Designing a minibinder against a Sphingomonas YD repeat-containing protein

The target is a YD repeat-containing protein from Sphingomonas, or possibly one domain of it: MKSRYLIGAAWLGLVGATATAQTTSTYAYDPLGRLVVTSANGGPSGATTTTIRYDPAGNRTSYKLTAGSTPTPTPTPPASGPTALNPTLNYNSGGSYSIGLSTLASSSSPARITAFSVSAGGGTASVAGDGQSVNYTAPVIPTPGMCEPAETQQFSAPYTVQNTTGGQSASGTATIRVRGPAGPRPRPGQQCP

The starting binder has 88 residues: ETITATVELQDADGNVLASIEVEGKDDDEVEAEFTDLSDIDDVDKVVIKRDKENIFLDVFVYLEDEDGNYYYYPNISPANQKEKTYTL

Predicted complex (target, then binder):
Amino acid sequence: MKSRYLIGAAWLGLVGATATAQTTSTYAYDPLGRLVVTSANGGPSGATTTTIRYDPAGNRTSYKLTAGSTPTPTPTPPASGPTALNPTLNYNSGGSYSIGLSTLASSSSPARITAFSVSAGGGTASVAGDGQSVNYTAPVIPTPGMCEPAETQQFSAPYTVQNTTGGQSASGTATIRVRGPAGPRPRPGQQCP
Amino acid sequence: ETITATVELQDADGNVLASIEVEGKDDDEVEAEFTDLSDIDDVDKVVIKRDKENIFLDVFVYLEDEDGNYYYYPNISPANQKEKTYTL
């Protein structure tokens, strides 16, 4: 009986269906971290709410879908994590620098840098023991020939920051630009070869 | 975006003996030429002041005294600072 509805709808809907509507989903959890409410909005069925119940052993005992009744679920997730800033950093060839946590991320909670690396040839980086900075040494860019301009090389530096309480994290990428020395030049008014 | 830099020649006490303003864009090279310096031996420092930090503007500083003796200081531009002093 119920299977007849599914067969009939699938034949026509699958051929022409391009339902690409964006669905926004929200979730609520009990104190044990188990999912108890989902709400979906913007899907093909409109707003829907699913409630889930568990027995003491953690087995699901009910699964209830309710269309058209979507207050935002409460409670919200725990405190927000850090936000990666994805900075552009300009350094000189062969220089040593300290990159502060506040340059890489913002957070309303205490946080630390947990990873920072630079793409091949981009020098060396190490996260300080307290996680509050990165010790960065830029690569040496050779001096170019007579009258040649200074070279700027660019490197990707993916990184991770984590709140020290709660473990929320974010990943970002710093763009590191390293400027080499300019080539020697003649006196002003004399031409380059 | 145009960046302005001021190049100052200073004596040991920090008095400005000569000054030139230059303009350029990020990643540009610009020249500051000081000619006919009667007291080149009093020049102790070259100070480069920029209106922005964390940008690349290479300032080439040329000093020439009244006798035609000539000095050249490439890459006198701190990428991370608005002001840098080079003691000669």
């Amino acid at each position: 009986m119920k299977s007849r509805y599914l067969i009939g709808a699938a034949w026509l809907g699958l051929v022409g269906a391009t339902a690409t509507a964006q669905t926004t989903s929200t979730y609520a959890y009990d104190p044990l971290g188990r999912l108890v409410v989902t709400s979906a909005n913007g899907g093909p069925s409109g707003a829907t709410t699913t409630t889930i119940r568990y027995d003491p052993a953690g087995n699901r005992t009910s699964y209830k879908l309710t269309a058209g009744s979507t207050p935002t679920p409460t409670p919200t997730p725990p405190a927000s994590g850090p936000t990666a800033l994805n900075p552009t950093l300009n350094y000189n060839s062969g220089g040593s620098y300290s990159i502060g946590l506040s340059t890489l991320a913002s957070s309303s909670s205490p946080a630390r840098i947990t990873a920072f690396s630079v793409s091949a040839g981009g020098g060396t980086a190490s996260v300080a023991g307290d996680g509050q900075s990165v010790n960065y040494t830029a690569p040496v860019i050779p001096t170019p020939g007579m009258c040649e301009p200074a070279e700027t090389q660019q490197f990707s530096a993916p990184y991770t920051v984590q709140n020290t309480t709660g473990g929320q994290s974010a990943s970002g990428t710093a763009t590191i630009r390293v400027r080499g020395p300019a080539g020697p030049r003649p006196r002003p008014g004399q031409q380059c070869p | 975006e145009t960046i302005t830099a001021t190049v100052e020649l200073q004596d040991a006490d920090g008095n400005v003996l000569a000054s030139i303003e230059v303009e350029g864009k990020d990643d540009d090279e610009v020249e500051a030429e000081f000619t006919d310096l009667s007291d080149i031996d009093d020049v102790d420092k070259v100070v480069i002041k920029r209106d922005k930090e964390n940008i690349f503007l290479d300032v080439f500083v040329y000093l020439e005294d009244e006798d035609g003796n000539y000095y050249y200081y490439p890459n006198i531009s701190p990428a991370n600072q608005k002001e840098k002093t080079y003691t000669l």

The site on the target combines strands carrying N90, Y91, N92, R177 and R179 with proline-rich loops that include P149, A182, R185 and P188. The starting binder meets the arginines with acidic D26, D27, E29 and D58, and rests the rings of F56, F60, Y62 and Y70 along the site. Below, residues belong to the binder unless identified as the target's. All structures and binding effects here are model predictions, so experiments might show something different.

1. Q: What do I55V and P78T do to the starting design? A: They are predicted to be neutral and are not kept. Before and after, loop position 55 only grazes target N90, and strand position 78 only grazes target N92, so there is probably little at stake.

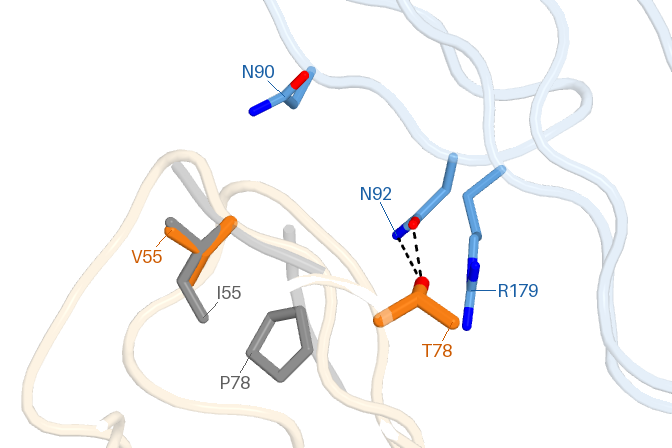
I55V and P78T near target N90, N92 and R179, with old side chains gray, new ones orange and target residues blue. Here and below, any dashes link polar atoms that lie close in one sampled model; a bond that most other predictions lack is treated as absent in the text.

2. Q: How does a candidate with N75F and A79Q fare? A: It ranks far worse, with no reliable bound structure. N75 normally hydrogen-bonds to the backbone of target A182, which a phenylalanine side chain cannot do. Small A79 lies against target N90 and Y91, where glutamine may be too bulky. Either swap could be responsible.

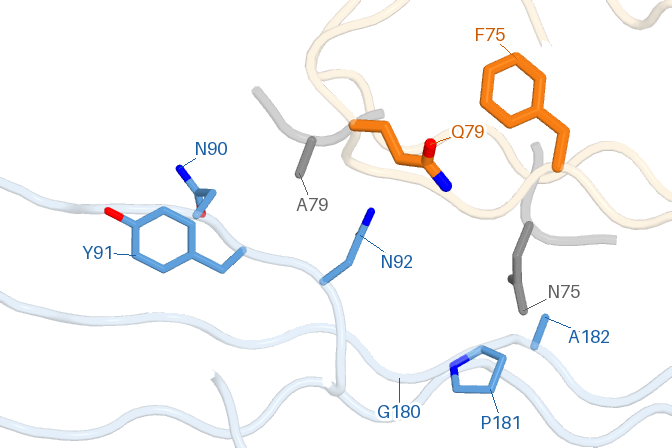
N75F and A79Q beside target N90, Y91, P181 and A182.

3. Q: What if N75F is paired with D58N? A: Predicted binding is weaker, and the binder's placement is uncertain. Asparagine has roughly the shape of D58 but lacks the charge for its salt bridge to target R179. That is a plausible cost, though it cannot be separated from the effect of N75F.

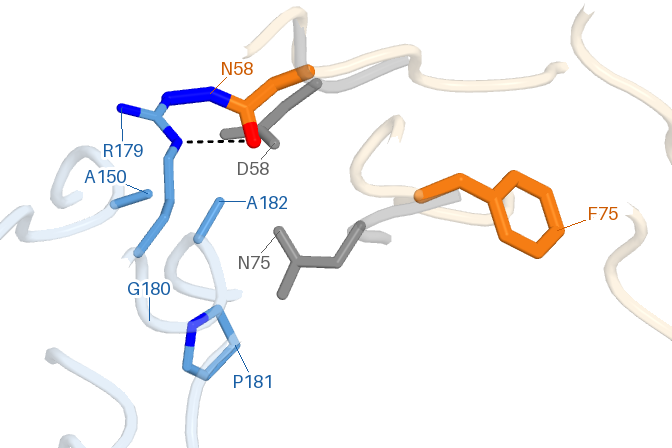
D58N and N75F near target R179, P181 and A182.

4. Q: What follows from D26Q, D27Q and Y62L? A: Predicted affinity decreases sharply, and no dependable complex emerges. The glutamines neutralize a loop in which D26 pairs with target R177, and D27 with target R177 and R179. Lost attraction is a likely factor, but leucine also replaces the ring resting on target P188.

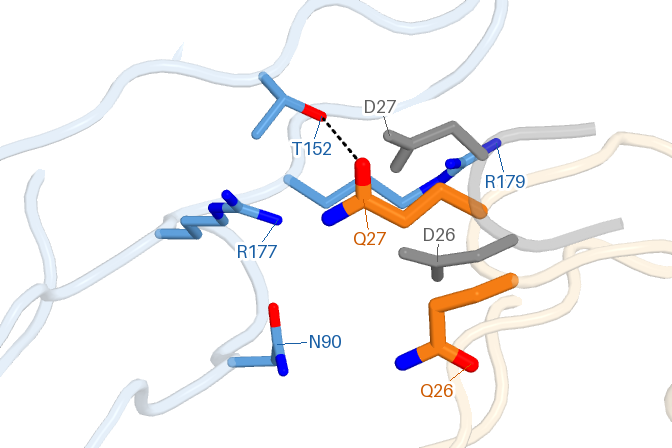
D26Q and D27Q with target T152, R177 and R179.

5. Q: How about E29N and E31D, on one strand? A: The pair is predicted to be deleterious, leaving the binding geometry unclear. E29 touches target P149, hydrogen-bonds to the backbone of target A150 and forms a salt bridge with target R185. A shorter, neutral asparagine probably cannot do all three. E31 only skims target P188.

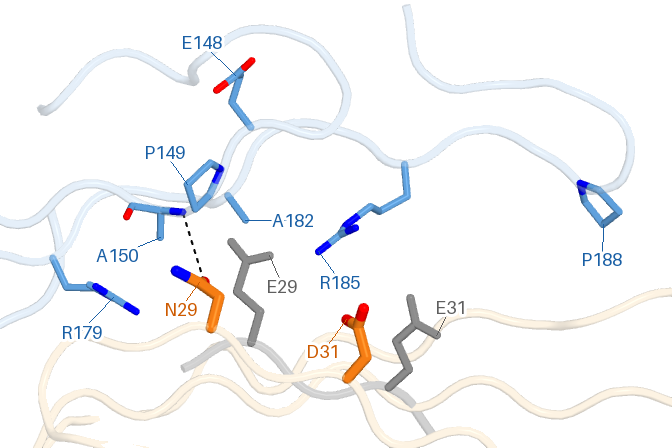
E29N and E31D near target P149, A150, R185 and P188.

6. Q: What is the effect of I55Y with Y70F? A: The ranking is about the same, and the starting design stays. Position 55 still only brushes target N90. F70 lies against target R187 and P188 as tyrosine does, suggesting that the hydroxyl is dispensable.

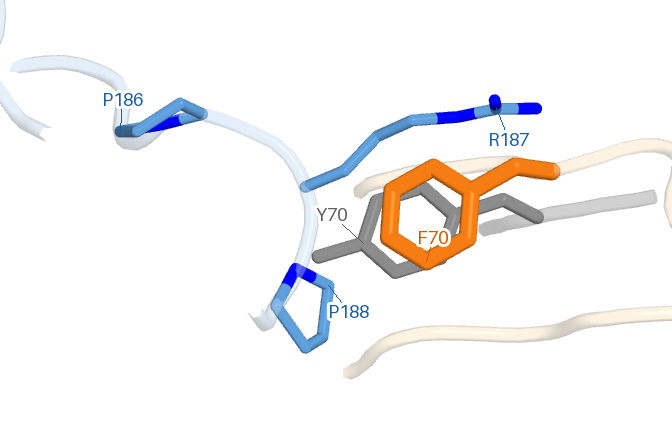
Y70F beside target P186, R187 and P188.

7. Q: And E33D with E64L? A: Predicted affinity is essentially unchanged, so neither is kept. The shorter D33 loses most of the contact with target P188, apparently at little cost. Neither residue at position 64 makes steady contact here.

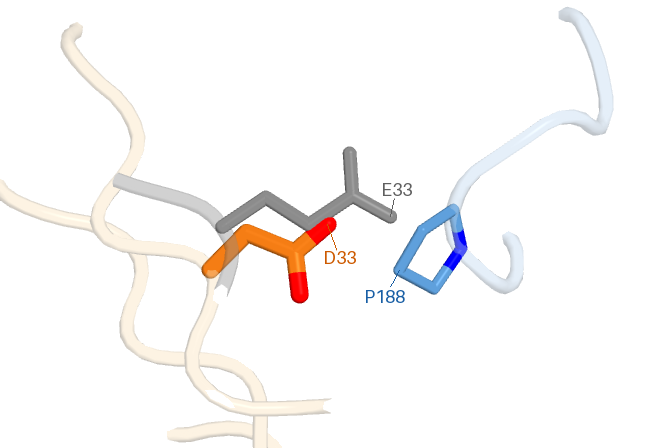
E33D next to target P188.

8. Q: Where do F56R and E64I rank? A: Far worse, with no trustworthy placement of the binder. The F56 ring sits against target N90, Y91, R177 and R179. Arginine removes that ring and brings positive charge toward two target arginines, so repulsion is a reasonable inference. E64 has no steady contact to lose, although its swap is not tested alone.

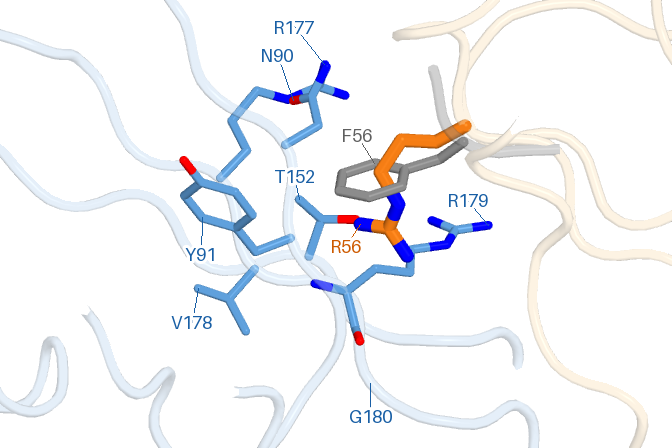
F56R laid onto the earlier design's pose, among target N90, Y91, R177 and R179.

9. Q: What comes of E29D, E31H and E64L? A: Predicted binding weakens, and the complex is poorly defined. Aspartate preserves the charge at position 29 but may be too short to reach both target A150 and R185. The other swaps remove two acids from a binder facing a basic site, which could also matter.

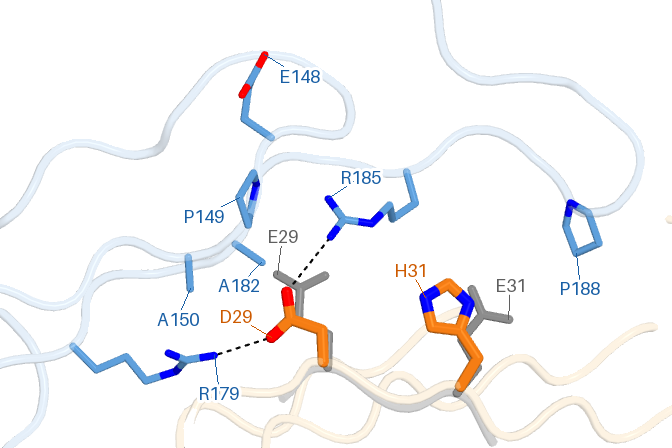
E29D and E31H near target P149, A150, R185 and P188.

10. Q: How do D27E, F60D and N75Y perform together? A: Predicted affinity increases, making this the best design so far. E27 retains the salt bridges to target R177 and R179 and the backbone hydrogen bond to the latter. Its longer side chain also lies against target R179 and T152 and hydrogen-bonds to that threonine. Meanwhile, D60 gives up the ring's packing against target A182 and R185, and Y75 loses asparagine's contacts with target P181 and A182. The contacts point to E27, but no candidate isolates it.

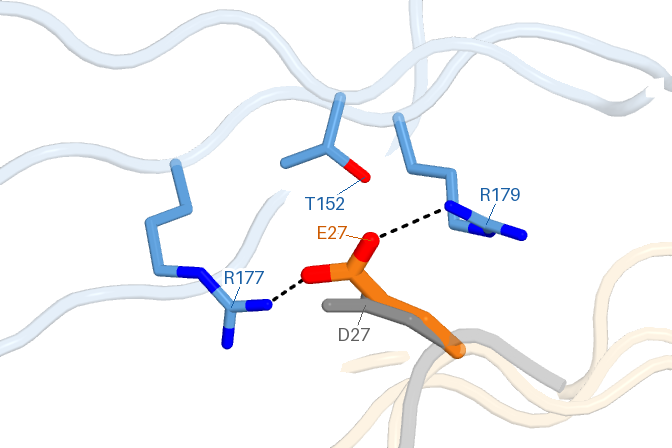
D27E with target T152, R177 and R179.

11. Q: On this new background, what do E27I and N80D do? A: The candidate ranks worse. Nonpolar I27 keeps only the backbone hydrogen bond to target R179, losing both salt bridges and the contacts with target T152. D80 gives up packing against target Y91 and merely skims target N90 and Y97. Both losses may contribute.

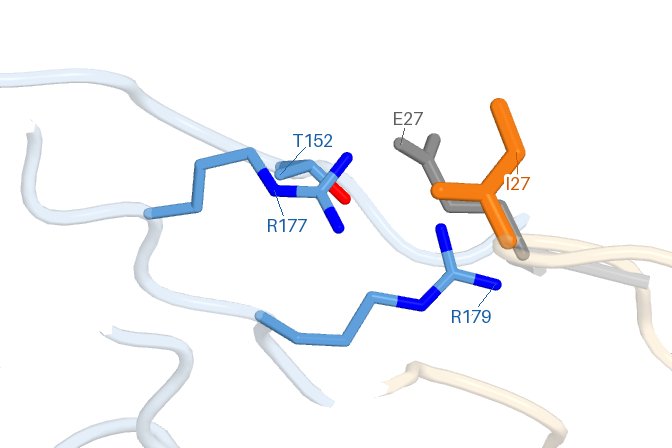
E27I with target T152, R177 and R179.

12. Q: What about I55V with D60F? A: Predicted binding is stronger, and both swaps are carried forward. The restored ring again covers target A182 and R185, whereas aspartate hardly reaches that arginine. Elsewhere, E29 regains its hydrogen bond to target A150, and N80 its contact with target Y97. V55 still only grazes target N90, so F60 is the likelier cause. Packing can evidently suit a spot near an arginine better than opposite charge does.

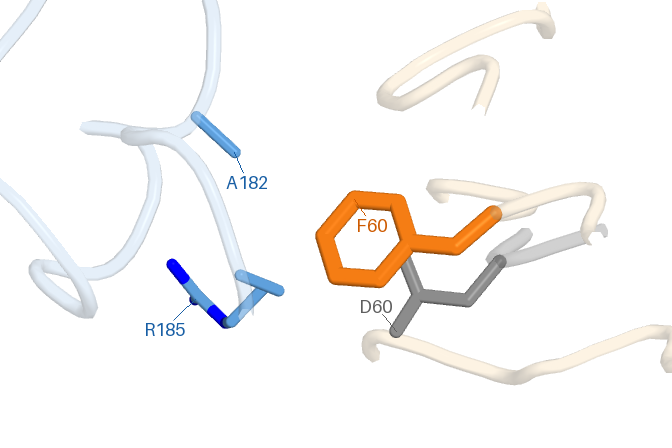
D60F beside target A182 and R185.

13. Q: What results from D58E and Y75N? A: Predicted affinity decreases. E58 keeps the salt bridge to target R179 but no longer packs against it, and neither residue at position 75 makes steady contact. Such small differences do not fully explain the result.

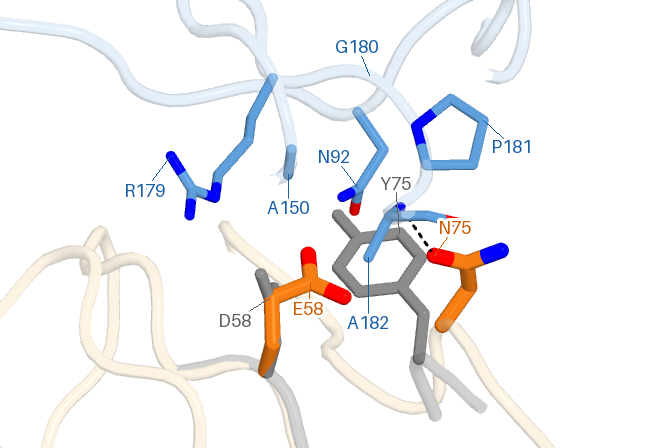
D58E and Y75N near target R179, P181 and A182.

14. Q: How does E29P with S77Q compare? A: It is predicted to be strongly deleterious, with no convincing bound arrangement. Proline removes the charge that pairs with target R185 and, lacking a backbone NH, may disturb the binder's strand. S77 only brushes target N92, but the larger glutamine could carry its own cost.

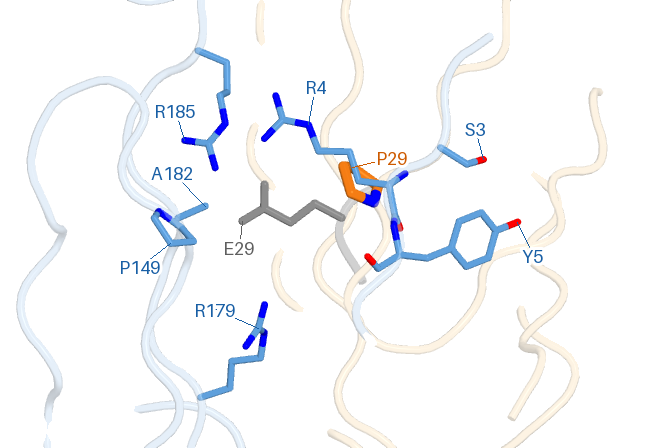
E29P laid onto the earlier design's pose, near target P149, A182 and R185.

15. Q: What if S77Q accompanies D58E? A: Predicted binding is much weaker, and the binder again cannot be placed reliably. Both swaps lengthen strand side chains, one facing target R179 and the other near target N92. Both candidates containing Q77 fall steeply, which casts suspicion on it without proving it responsible.

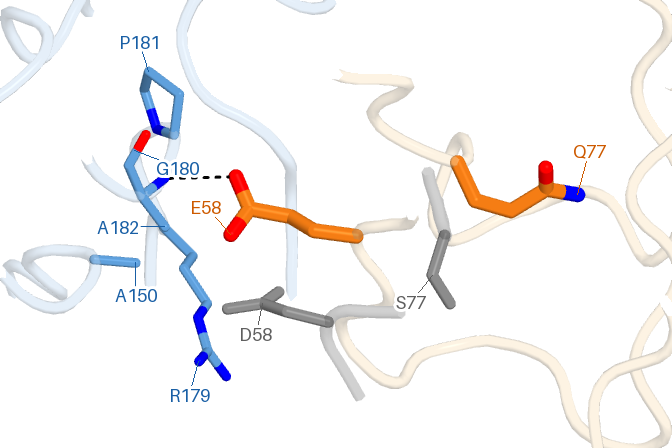
D58E and S77Q with target A150, R179 and P181.

16. Q: And D58E with P78L? A: This candidate ranks worse. E58 keeps both its salt bridge and its packing with target R179, while L78 loses proline's faint contact with target N92. N54 and N80 gain hydrogen bonds to target N90, and S77 gains one to target N92. However, N54 stops packing against target N90, Y72 leaves target R185, and E64 loses a salt bridge to target R187 present in the best design so far. These mixed changes offer no clear explanation.

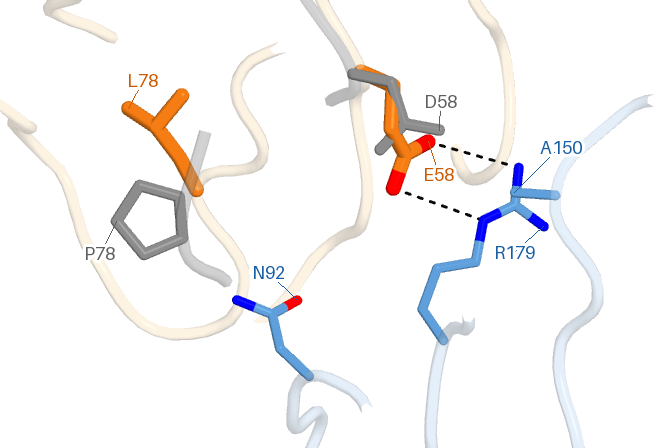
D58E and P78L near target N92, A150 and R179.

17. Q: What happens with I20K and P78L? A: The pair is predicted to be beneficial and is kept. Neither new side chain, each on a strand, touches the target steadily, so any effect is probably indirect. As in the previous candidate, S77 hydrogen-bonds to target N92 and N80 to the backbone of target N90, hinting that replacing proline with leucine lets this segment resettle. In exchange, the design loses D58's packing against target R179, E64's salt bridge to target R187 and A79's backbone hydrogen bond to target N92. Neither swap can take sole credit.

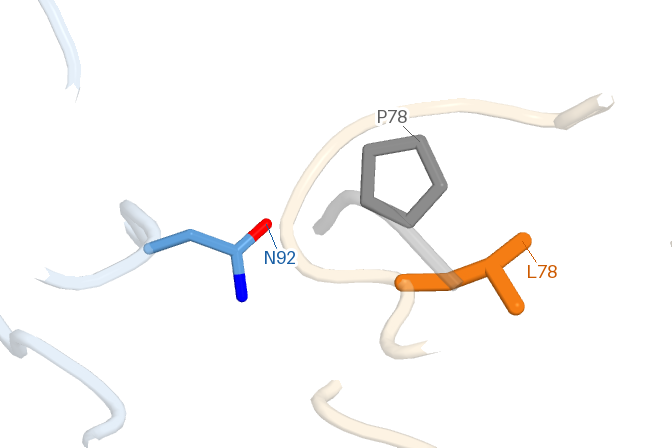
P78L next to target N92.

18. Q: What do E29K and F60M bring? A: Predicted affinity decreases greatly, and no reliable complex is found. Lysine puts a positive charge where glutamate pairs with target R185, while flexible methionine replaces the flat ring against target A182 and R185. Repulsion and poorer packing are both plausible.

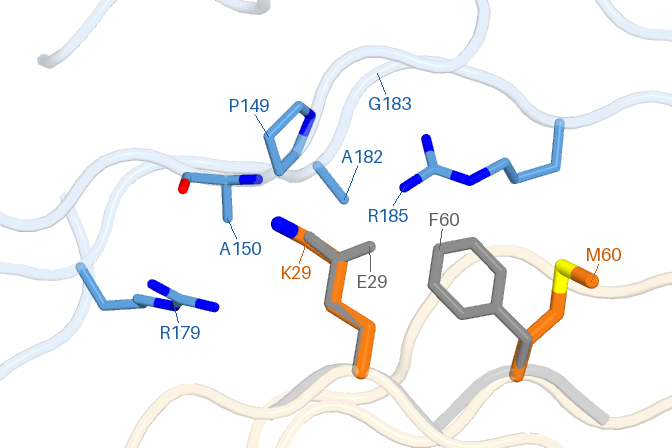
E29K and F60M laid onto the earlier design's pose, near target P149, A150, A182 and R185.

The best design overall is candidate 17, which carries I20K, D27E, I55V, N75Y and P78L. It ranks far better than the start, and its interface is predicted with confidence: ETITATVELQDADGNVLASKEVEGKDEDEVEAEFTDLSDIDDVDKVVIKRDKENVFLDVFVYLEDEDGNYYYYPYISLANQKEKTYTL

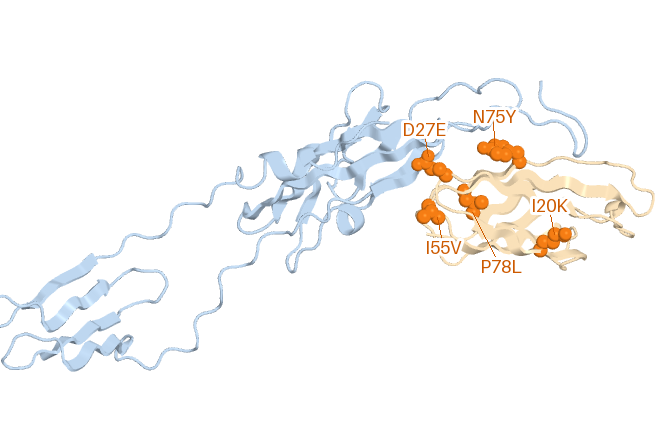
The final complex, with the target pale blue, the binder pale orange and side chains that differ from the start as orange spheres.

The predictions favor a binder that meets this target's arginines with both acids and aromatic rings. D26 and E27 pair with target R177, E27 and D58 with target R179, and E29 with target R185. Length appears to matter, with glutamate favored at 27 and 29 and aspartate at 58, although each preference is inferred from combined swaps.

Among the rings, F56 covers target R177 through R179, F60 lies against target A182 and R185, and Y62 and Y70 meet target P188, with phenylalanine also tolerated at 70. In the final model, Y73 touches target R185, and Y75 both packs against and hydrogen-bonds to target A182. Small or polar S77, A79 and N80, together with N54, line target N90 through N92. The predictions argue against neutralizing the salt-bridging acids, placing positive charge at 29 or 56, putting proline at 29, removing the rings at 56 or 60, and, more tentatively, enlarging 77 or 79 to glutamine.